Nanobody edits against a Sutcliffiella transcriptional regulator

The target is a helix-turn-helix transcriptional regulator from Sutcliffiella, or possibly one domain of it: MPIKGFTCNLRLMFAEEKMKSPNFTQGKFAKRIGLSTTALSALVTERSLPSFEVAYSIAKELNRPIERIWVKFDDRVEVKESDRV

The starting binder is a nanobody, numbered sequentially along its chain: QVQLVESGGGLVQAGGSLRLSCAASGSISSIIYMGWYRQAPGKERELVAAIILETGREYYADSVKGRFTISRDNAKNTVYLQMNSLKPEDTAVYYCAAFDTEIDYLYWGQGTQVTVSS

Predicted structure:
């Protein structure tokens, strides 16, 4: 379920990281940016949206723009089928 | 759990072809990518090719681009690696891998030996 019309690409982006570096884990990523594994899991599973500080840290660590990680769709464009939190 | 079964390895002359298969079974609904890694004696395991199941996007190591092709069947449970123009340096154990991002776990097959003779 998208929160406030955002879809989150962290699952895909972490898959790409894992693909390149099999030693990559979400837990190690969370530790590097000072986020709990529970908080990161909530973002990955779309159960929450990040604060700006958290979004900035994630985007910087991944070297990806925030708007490519969290993508907002307007009402005129078909949005992916999503559940509600 | 996910189980991965590789097949198709063997001995082939340089310039030849082989096709590897990897069948996934078990709790596969949360698998986000499947792919192939290889490990030659004395070397680290390295990515060969991978495919994101959701998008179909393919990734290849530079050393195999143009010679190897990853694909999957429509059922999304089996991936293939078509290996053409094989070289002796492609000799390695090839491992199928599948990544479950829900539990942050990379499953590995037992590996299949590919040996390319000159």
């Amino acid at each position: 379920m998208p929160i406030k019309g955002f879809t989150c690409n962290l699952r895909l982006m972490f898959a790409e990281e894992k693909m390149k570096s099999p030693n990559f884990t979400q837990g190690k990523f969370a530790k590097r940016i000072g986020l709990s594994t529970t908080a990161l899991s909530a973002l990955v599973t779309e159960r929450s949206l990040p604060s700006f500080e958290v979004a900035y840290s994630i985007a910087k660590e991944l070297n990806r723009p925030i708007e490519r990680i969290w993508v907002k769709f307007d009402d005129r464009v078909e949005v992916k089928e999503s559940d509600r939190v | 759990q996910v189980q991965l079964v590789e097949s198709g390895g063997g001995l082939v002359q340089a310039g030849g072809s082989l096709r590897l298969s990897c069948a996934a079974s078990g709790s596969i609904s949360s698998i986000i990518y499947m792919g192939w890694y290889r490990q030659a004696p004395g070397k680290e395991r390295e990515l060969v090719a991978a495919i994101i199941l959701e998008t179909g996007r393919e990734y290849y190591a530079d050393s195999v681009k143009g010679r190897f092709t990853i694909s999957r069947d429509n059922a999304k449970n089996t991936v293939y690696l078509q290996m053409n123009s094989l070289k002796p340096e492609d000799t390695a154990v090839y491992y199928c891998a599948a990544f479950d991002t829900e539990i942050d776990y990379l499953y590995w097959g037992q590996g299949t030996q590919v040996t390319v003779s000159s």

All structures and binding effects here come from computation, not measurement.

1. The binder's Ile32, in CDR1, rests against the target's Arg11 and Ala15. Its Asp104, in CDR3, touches the target's Thr25 and Gln26, hydrogen-bonding to the latter's backbone. Do valine in place of Ile32 and histidine in place of Asp104 make a better, worse or equivalent binder? A far worse one is predicted, with no reliable bound structure. Either edit could be responsible, and the starting sequence remains the working design.

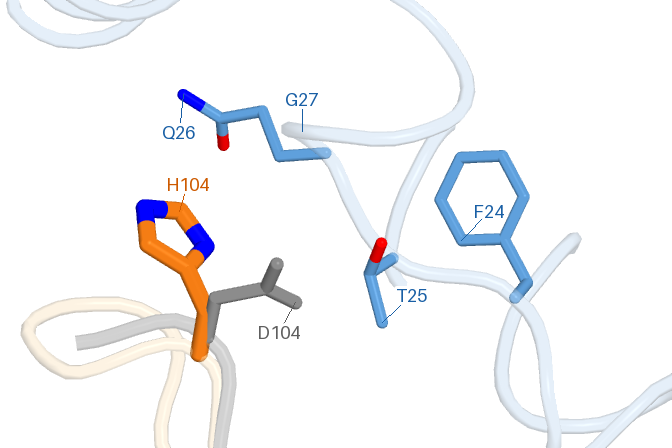
Histidine in place of Asp104 near the target's Thr25 and Gln26, with the old side chain gray, the new one orange and target residues blue. In every panel, a dashed line is a polar contact in that particular model; the discussion ignores those that don't recur across predictions.

2. Ala50, in the binder's CDR2, lies against the target's Met19, while Asp104 meets the target's Thr25 and Gln26. Do serine in place of Ala50 and asparagine in place of Asp104 reduce the hold? Yes, the predicted hold falls sharply, and the binder's placement becomes uncertain. A hydroxyl beside methionine or the lost negative charge might explain it.

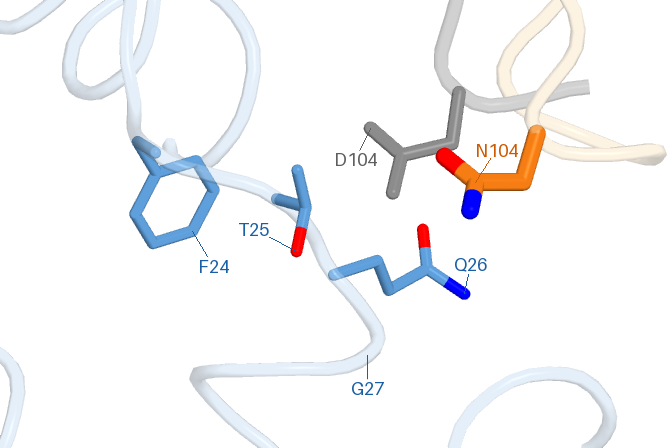
Asparagine in place of Asp104, with the target's Thr25 and Gln26.

3. In CDR1, Ser30 has no lasting contact, while Tyr33 sits against the target's Ala15, Lys18 and Met19. Any binding penalty from alanine in place of Ser30 and phenylalanine in place of Tyr33? None; a bonus is predicted, and both edits enter the working design. Ala30 stays clear of the target and Phe33 keeps the same partners. This largely nonpolar patch may prefer a ring without a hydroxyl, but neither edit is tested alone.

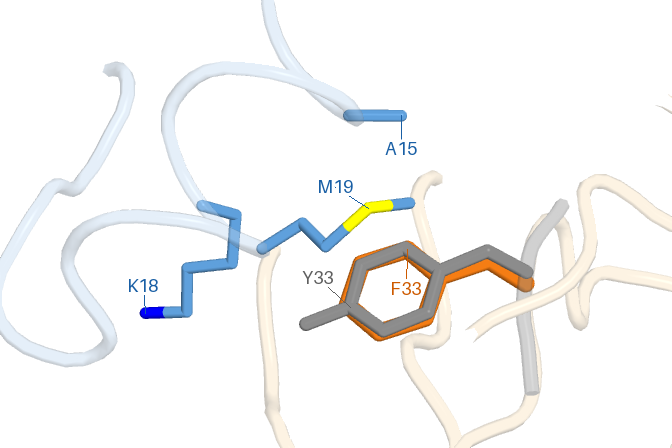
Phenylalanine in place of Tyr33, with the target's Ala15, Lys18 and Met19.

4. The binder's Phe33 covers the target's Ala15, Lys18 and Met19. Is asparagine in place of Phe33 favourable or unfavourable for binding? Strongly unfavourable, by prediction, with no dependable complex. A short, polar amide probably cannot replace the broad nonpolar face that the ring presents to this helix.

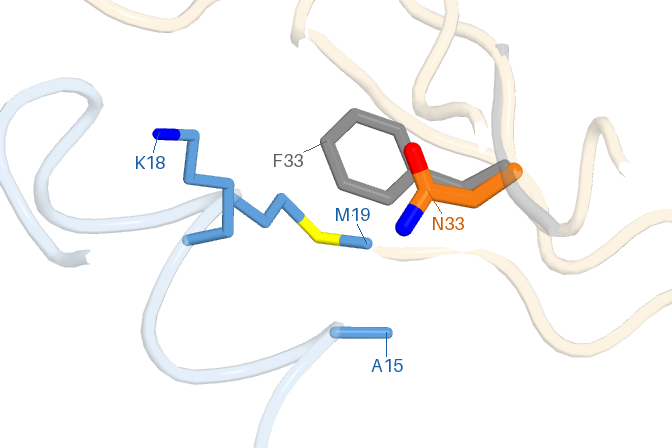
Asparagine in place of Phe33, laid onto the earlier pose beside the target's Ala15, Lys18 and Met19.

5. Tyr59, in CDR2, touches the target's Glu16 and Met19 and hydrogen-bonds to Glu16. How does glutamine in place of Tyr59 compare, when combined with asparagine in place of Phe33, the ring over the target's Ala15, Lys18 and Met19? The predicted binder is far worse and has no settled position. Asn33 does this by itself, so little is learned about Gln59.

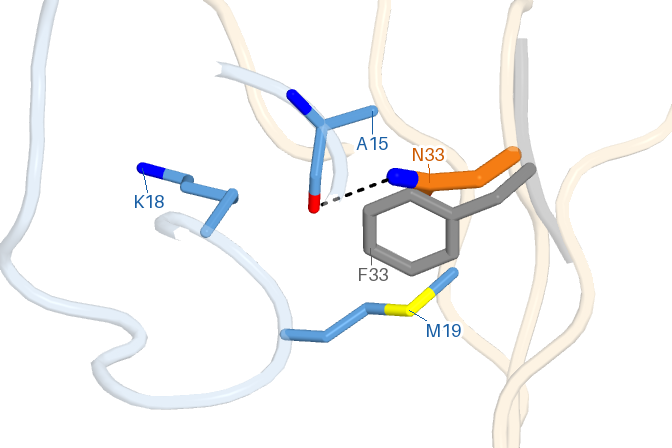
Asparagine in place of Phe33, with the target's Ala15, Lys18 and Met19.

6. Does isoleucine in place of Tyr59, the binder's contact with the target's Glu16 and Met19, loosen the hold? Yes, the modelled hold is reduced. Ile59 still touches Met19 but loses Glu16 altogether. Tyrosine probably suits this spot because it offers both a ring for the methionine and a hydroxyl for the carboxylate.

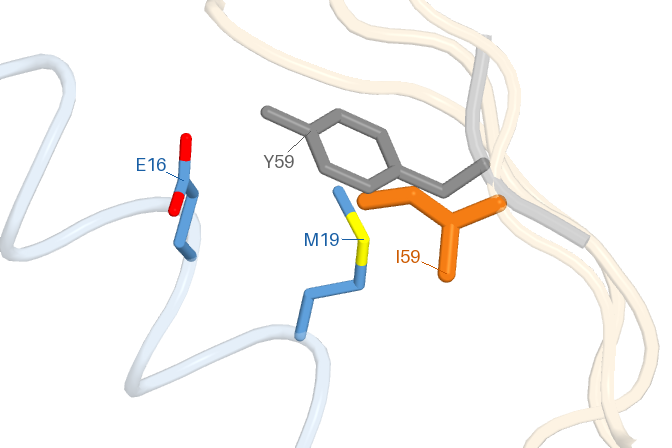
Isoleucine in place of Tyr59, with the target's Glu16 and Met19.

7. Leu106, in CDR3, leans on the target's Lys18 and Pro22, and Phe33 on the target's Ala15, Lys18 and Met19. Is there a penalty for leucine in place of Phe33 with arginine in place of Leu106? Yes, a large one is predicted, and no trustworthy arrangement emerges. Leucine may cover too little of the helix, or arginine may be repelled by Lys18.

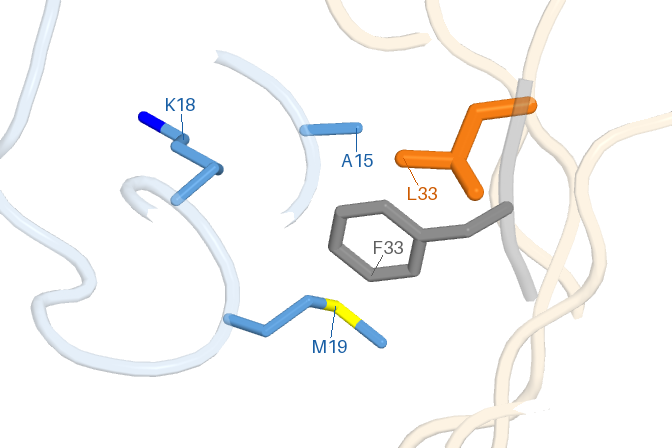
Leucine in place of Phe33, with the target's Ala15, Lys18 and Met19.

8. In the working design, Glu54 of CDR2 forms a salt bridge with the target's Arg11 and touches its Leu12; Leu106 meets the target's Lys18 and Pro22. Are leucine in place of Glu54 and glutamine in place of Leu106 favourable? They are computed to be very unfavourable, leaving the binding geometry unresolved. The variant gives up both a charge pair and a nonpolar side chain, and either loss could matter.

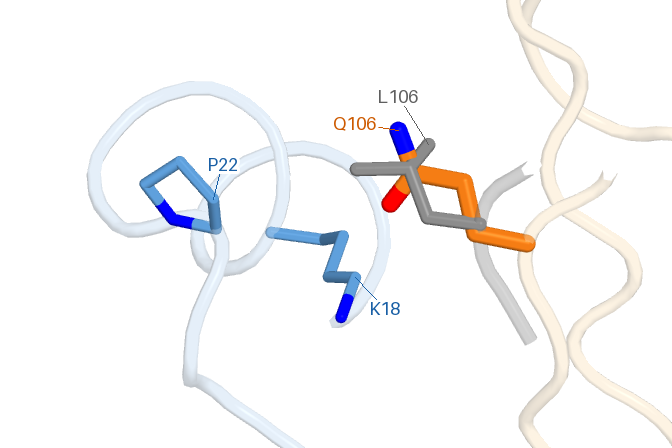
Glutamine in place of Leu106, with the target's Lys18 and Pro22.

9. In CDR3, Phe99 lies against the target's Ala15 and Lys18, and Thr101 against its Arg11. Better, worse or equivalent with tyrosine in place of Phe99 and aspartate in place of Thr101? Better, the prediction says, and both are carried forward. Tyr99 keeps the ring's partners, while Asp101 adds a salt bridge to Arg11. The binder's Asp104 also pairs with Lys18, and Ile52 takes over from Ile32 against the target's Leu12. Charge pairing is a plausible reason, though the edits are not separated.

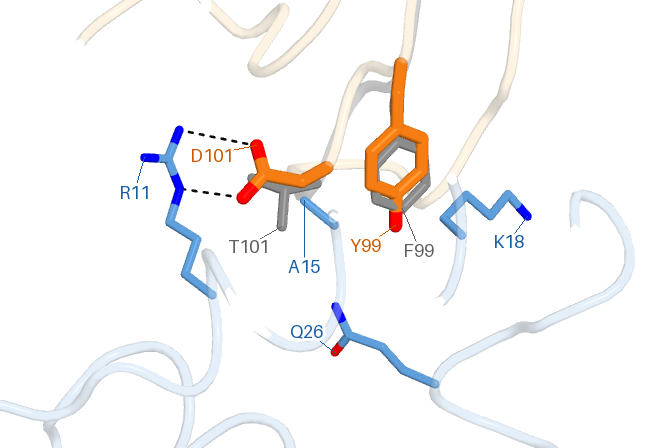
Tyrosine in place of Phe99 and aspartate in place of Thr101, with the target's Arg11, Ala15 and Lys18.

10. Tyr99 now rests on the target's Ala15 and Lys18. Does glycine in place of Tyr99 weaken the grip? Yes, a weaker grip is expected. Gly99 makes no consistent contact, and the binder's Asp104 loses its Lys18 salt bridge and its hydrogen bond to the target's Gln26. New contacts, including a bridge from the binder's Glu54 to the target's Arg11, do not compensate. The ring may both cover the helix and steady CDR3.

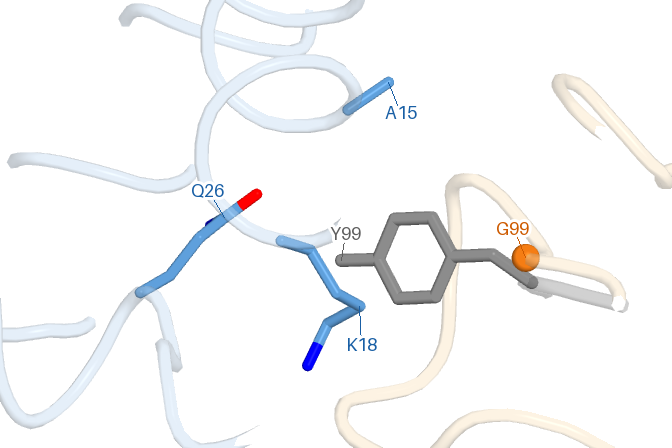
Glycine in place of Tyr99, with the target's Ala15, Lys18 and Gln26.

11. The binder's Ile32 touches the target's Arg11 and Ala15. Any cost to tyrosine in place of Ile32? None; binding is predicted to improve, and Tyr32 joins the working design. It keeps both partners and also reaches the target's Leu12. The larger ring probably covers more of the helix's nonpolar surface, including the hydrocarbon stem of the arginine.

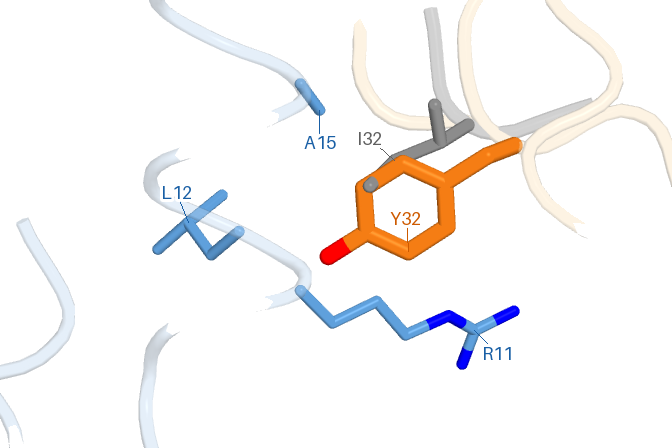
Tyrosine in place of Ile32, with the target's Arg11, Leu12 and Ala15.

12. Arg57, in CDR2, only grazes the target's Leu12, whereas Tyr99 sits on the target's Ala15 and Lys18. Are asparagine in place of Arg57 and arginine in place of Tyr99 favourable or unfavourable? Heavily unfavourable in the prediction, which yields no credible complex. Arg99 is the likelier cause, since it trades a ring for a positive charge near Lys18, but this pair cannot establish that.

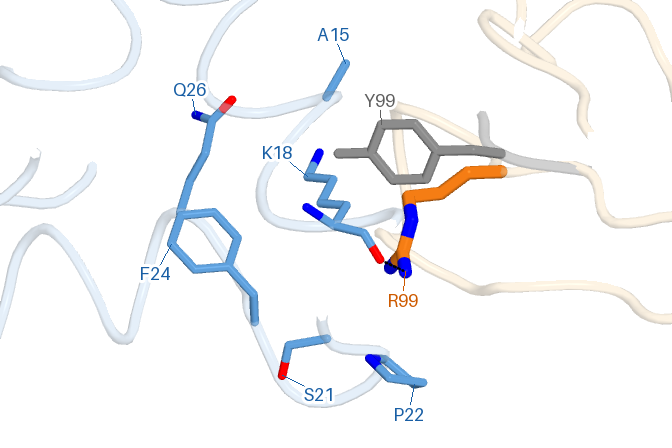
Arginine in place of Tyr99, with the target's Ala15, Lys18 and Pro22.

13. The binder's Phe33 and Tyr99 both touch the target's Ala15 and Lys18, and Phe33 also meets its Met19. Does tryptophan in place of each give a better, worse or equivalent binder? A worse one is predicted. Both keep their partners, Trp33 hydrogen-bonds to the Ala15 backbone, and the binder's Leu106 reaches Lys18, but its Tyr32 loses the target's Leu12. The bulkier rings may crowd the interface, though the contacts do not clearly explain the decline.

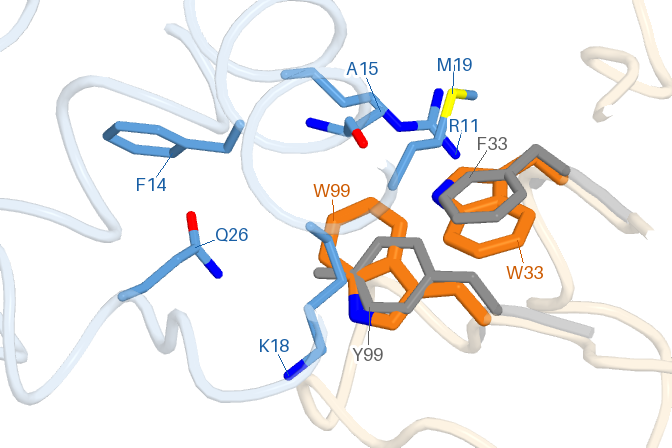
Tryptophan in place of Phe33 and Tyr99, with the target's Ala15, Lys18 and Met19.

14. The binder's Asp104 forms a salt bridge with the target's Lys18, touches its Thr25 and hydrogen-bonds to its Gln26 backbone. Does histidine in place of Asp104, alone this time, reduce the hold? Yes, the computed hold drops greatly. His104 merely brushes Gln26, and the binder's Tyr99 slips off the target's Ala15, although Leu106 gains contact with Lys18. A compact carboxylate seems needed to link the target's helix and neighbouring loop.

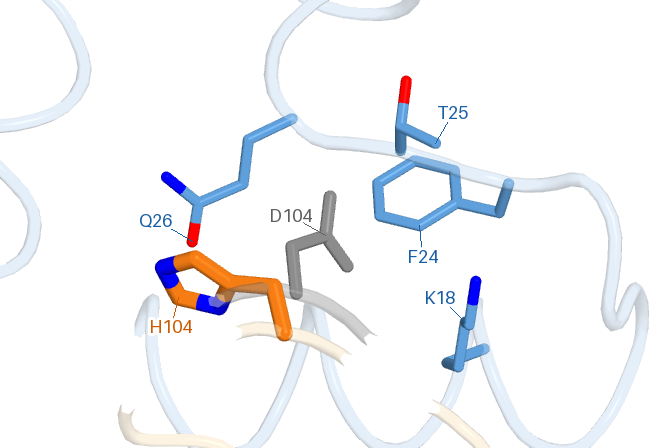
Histidine in place of Asp104, with the target's Lys18, Thr25 and Gln26.

15. By now the binder's Glu54 has no persistent contact with the target. Any penalty from serine in place of Glu54? None is predicted, and no bonus either, so the working design keeps glutamate. Ser54 also stays clear, and the framework residue Leu47 loses touch with the target's Met19 without evident cost. Glu54 may be dispensable now that the binder's Asp101 pairs with the target's Arg11.

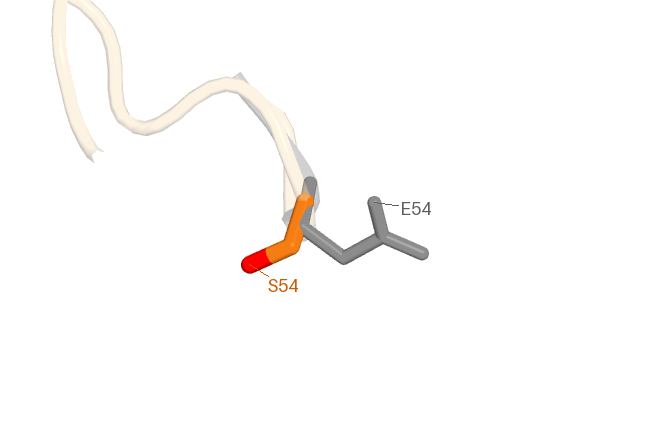
Serine in place of Glu54, with no target residue near enough to draw.

16. Arg57 skims the target's Leu12, while Asp104 engages the target's Lys18, Thr25 and Gln26. Is lysine in place of Arg57, with valine in place of Asp104, favourable for binding? It is modelled as markedly unfavourable. Neither new residue keeps a stable contact. Valine is the stronger suspect, because its side chain can form neither the salt bridge nor the hydrogen bond.

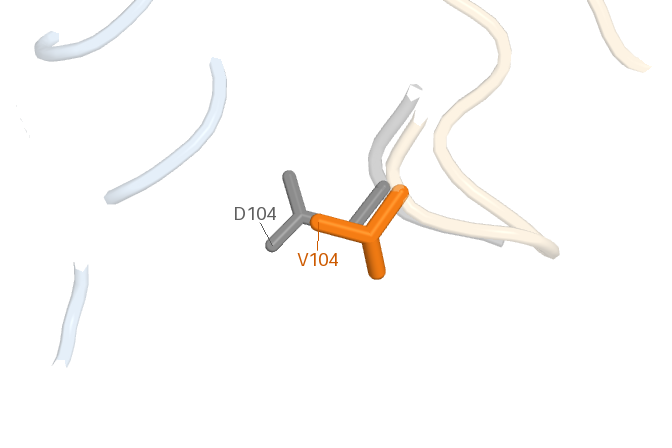
Valine in place of Asp104, with the old binder laid onto the new pose and no target residue near enough to draw.

17. Ile52, in CDR2, nestles against the target's Leu12 and Met19, and Leu106 against its Pro22. Better, worse or equivalent with valine in place of Ile52 and aspartate in place of Leu106? Far worse, by prediction. The shorter Val52 scarcely reaches its partners. Asp106 leaves Pro22 and bridges to the target's Lys18, while the binder's Asp104 loses that bridge. The variant appears to sacrifice nonpolar contact merely to move a charge pair.

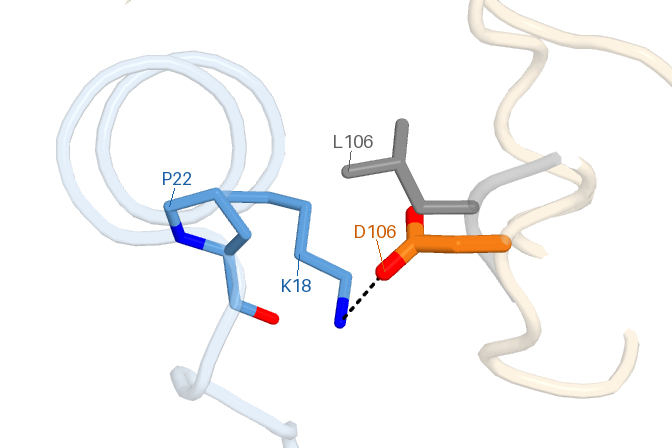
Aspartate in place of Leu106, with the target's Lys18 and Pro22.

18. Tyr99 meets the target's Ala15 and Lys18, and Asp104 meets its Lys18, Thr25 and Gln26. Do tryptophan in place of Tyr99 and valine in place of Asp104 lessen the hold? Yes, the expected loss is large, and the binder cannot be placed with confidence. Losing the carboxylate fits the other results at position 104, though tryptophan may contribute.

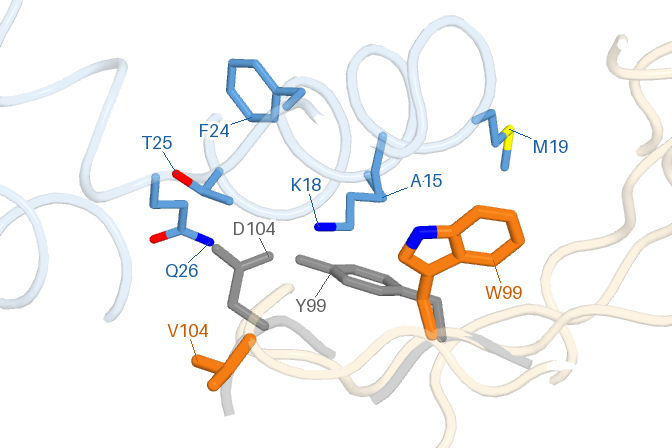
Tryptophan in place of Tyr99 and valine in place of Asp104, laid onto the earlier pose near the target's Ala15, Lys18 and Gln26.

19. Is there any penalty when arginine in place of Tyr99, the ring against the target's Ala15 and Lys18, is the only edit? Yes, a severe one is predicted, with no reliable bound structure. This edit could therefore account for variant 12. The loss exceeds that with glycine, suggesting that a long, positively charged side chain near Lys18 does harm beyond removing the ring.

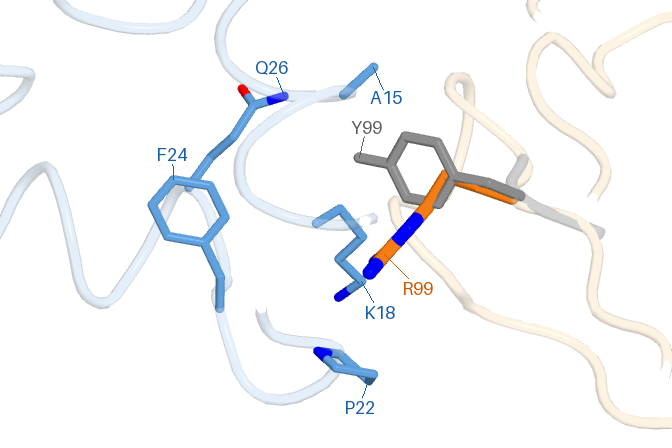
Arginine in place of Tyr99, laid onto the earlier pose beside the target's Ala15 and Lys18.

The best design overall is variant 11, which carries Ala30, Tyr32, Phe33, Tyr99 and Asp101. It has a confidently modelled interface and is predicted to bind far better than the start: QVQLVESGGGLVQAGGSLRLSCAASGSISAIYFMGWYRQAPGKERELVAAIILETGREYYADSVKGRFTISRDNAKNTVYLQMNSLKPEDTAVYYCAAYDDEIDYLYWGQGTQVTVSS

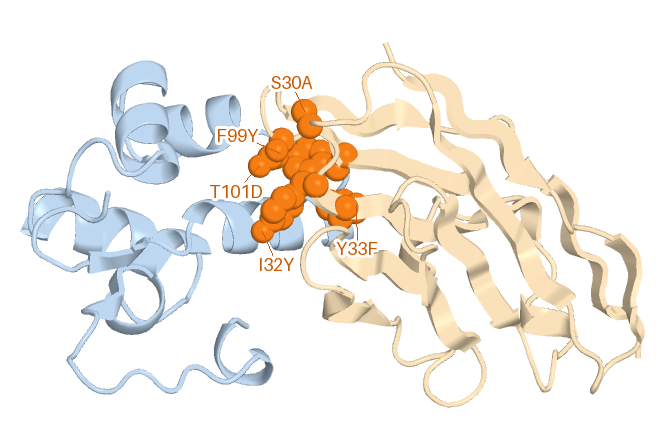
The final complex, with the target pale blue, the binder pale orange and side chains that differ from the start as orange spheres.

The predictions favour aromatic cover for the target's helix from Arg11 to Met19: tyrosine at binder position 32, phenylalanine at 33 and tyrosine at 99. Tyr59 adds a ring beside the target's Met19 and a hydrogen bond to its Glu16. The binder's Leu47, Ala50 and Ile52 give Met19 further nonpolar surroundings, while Tyr37 hydrogen-bonds to its backbone and joins Leu106 and Trp108 against the target's Pro22; none of these is edited alone.

The target's positive charges are best met by aspartates, with binder position 101 facing Arg11 and position 104 facing Lys18 and the Gln26 backbone. Position 54 tolerates serine. The predictions argue against a small polar residue at 33, glycine or arginine at 99, isoleucine at 59 and tryptophan at 33 and 99 together. Every variant that replaces Asp104 or Leu106 is predicted to bind far worse, though only histidine at 104 is tested by itself.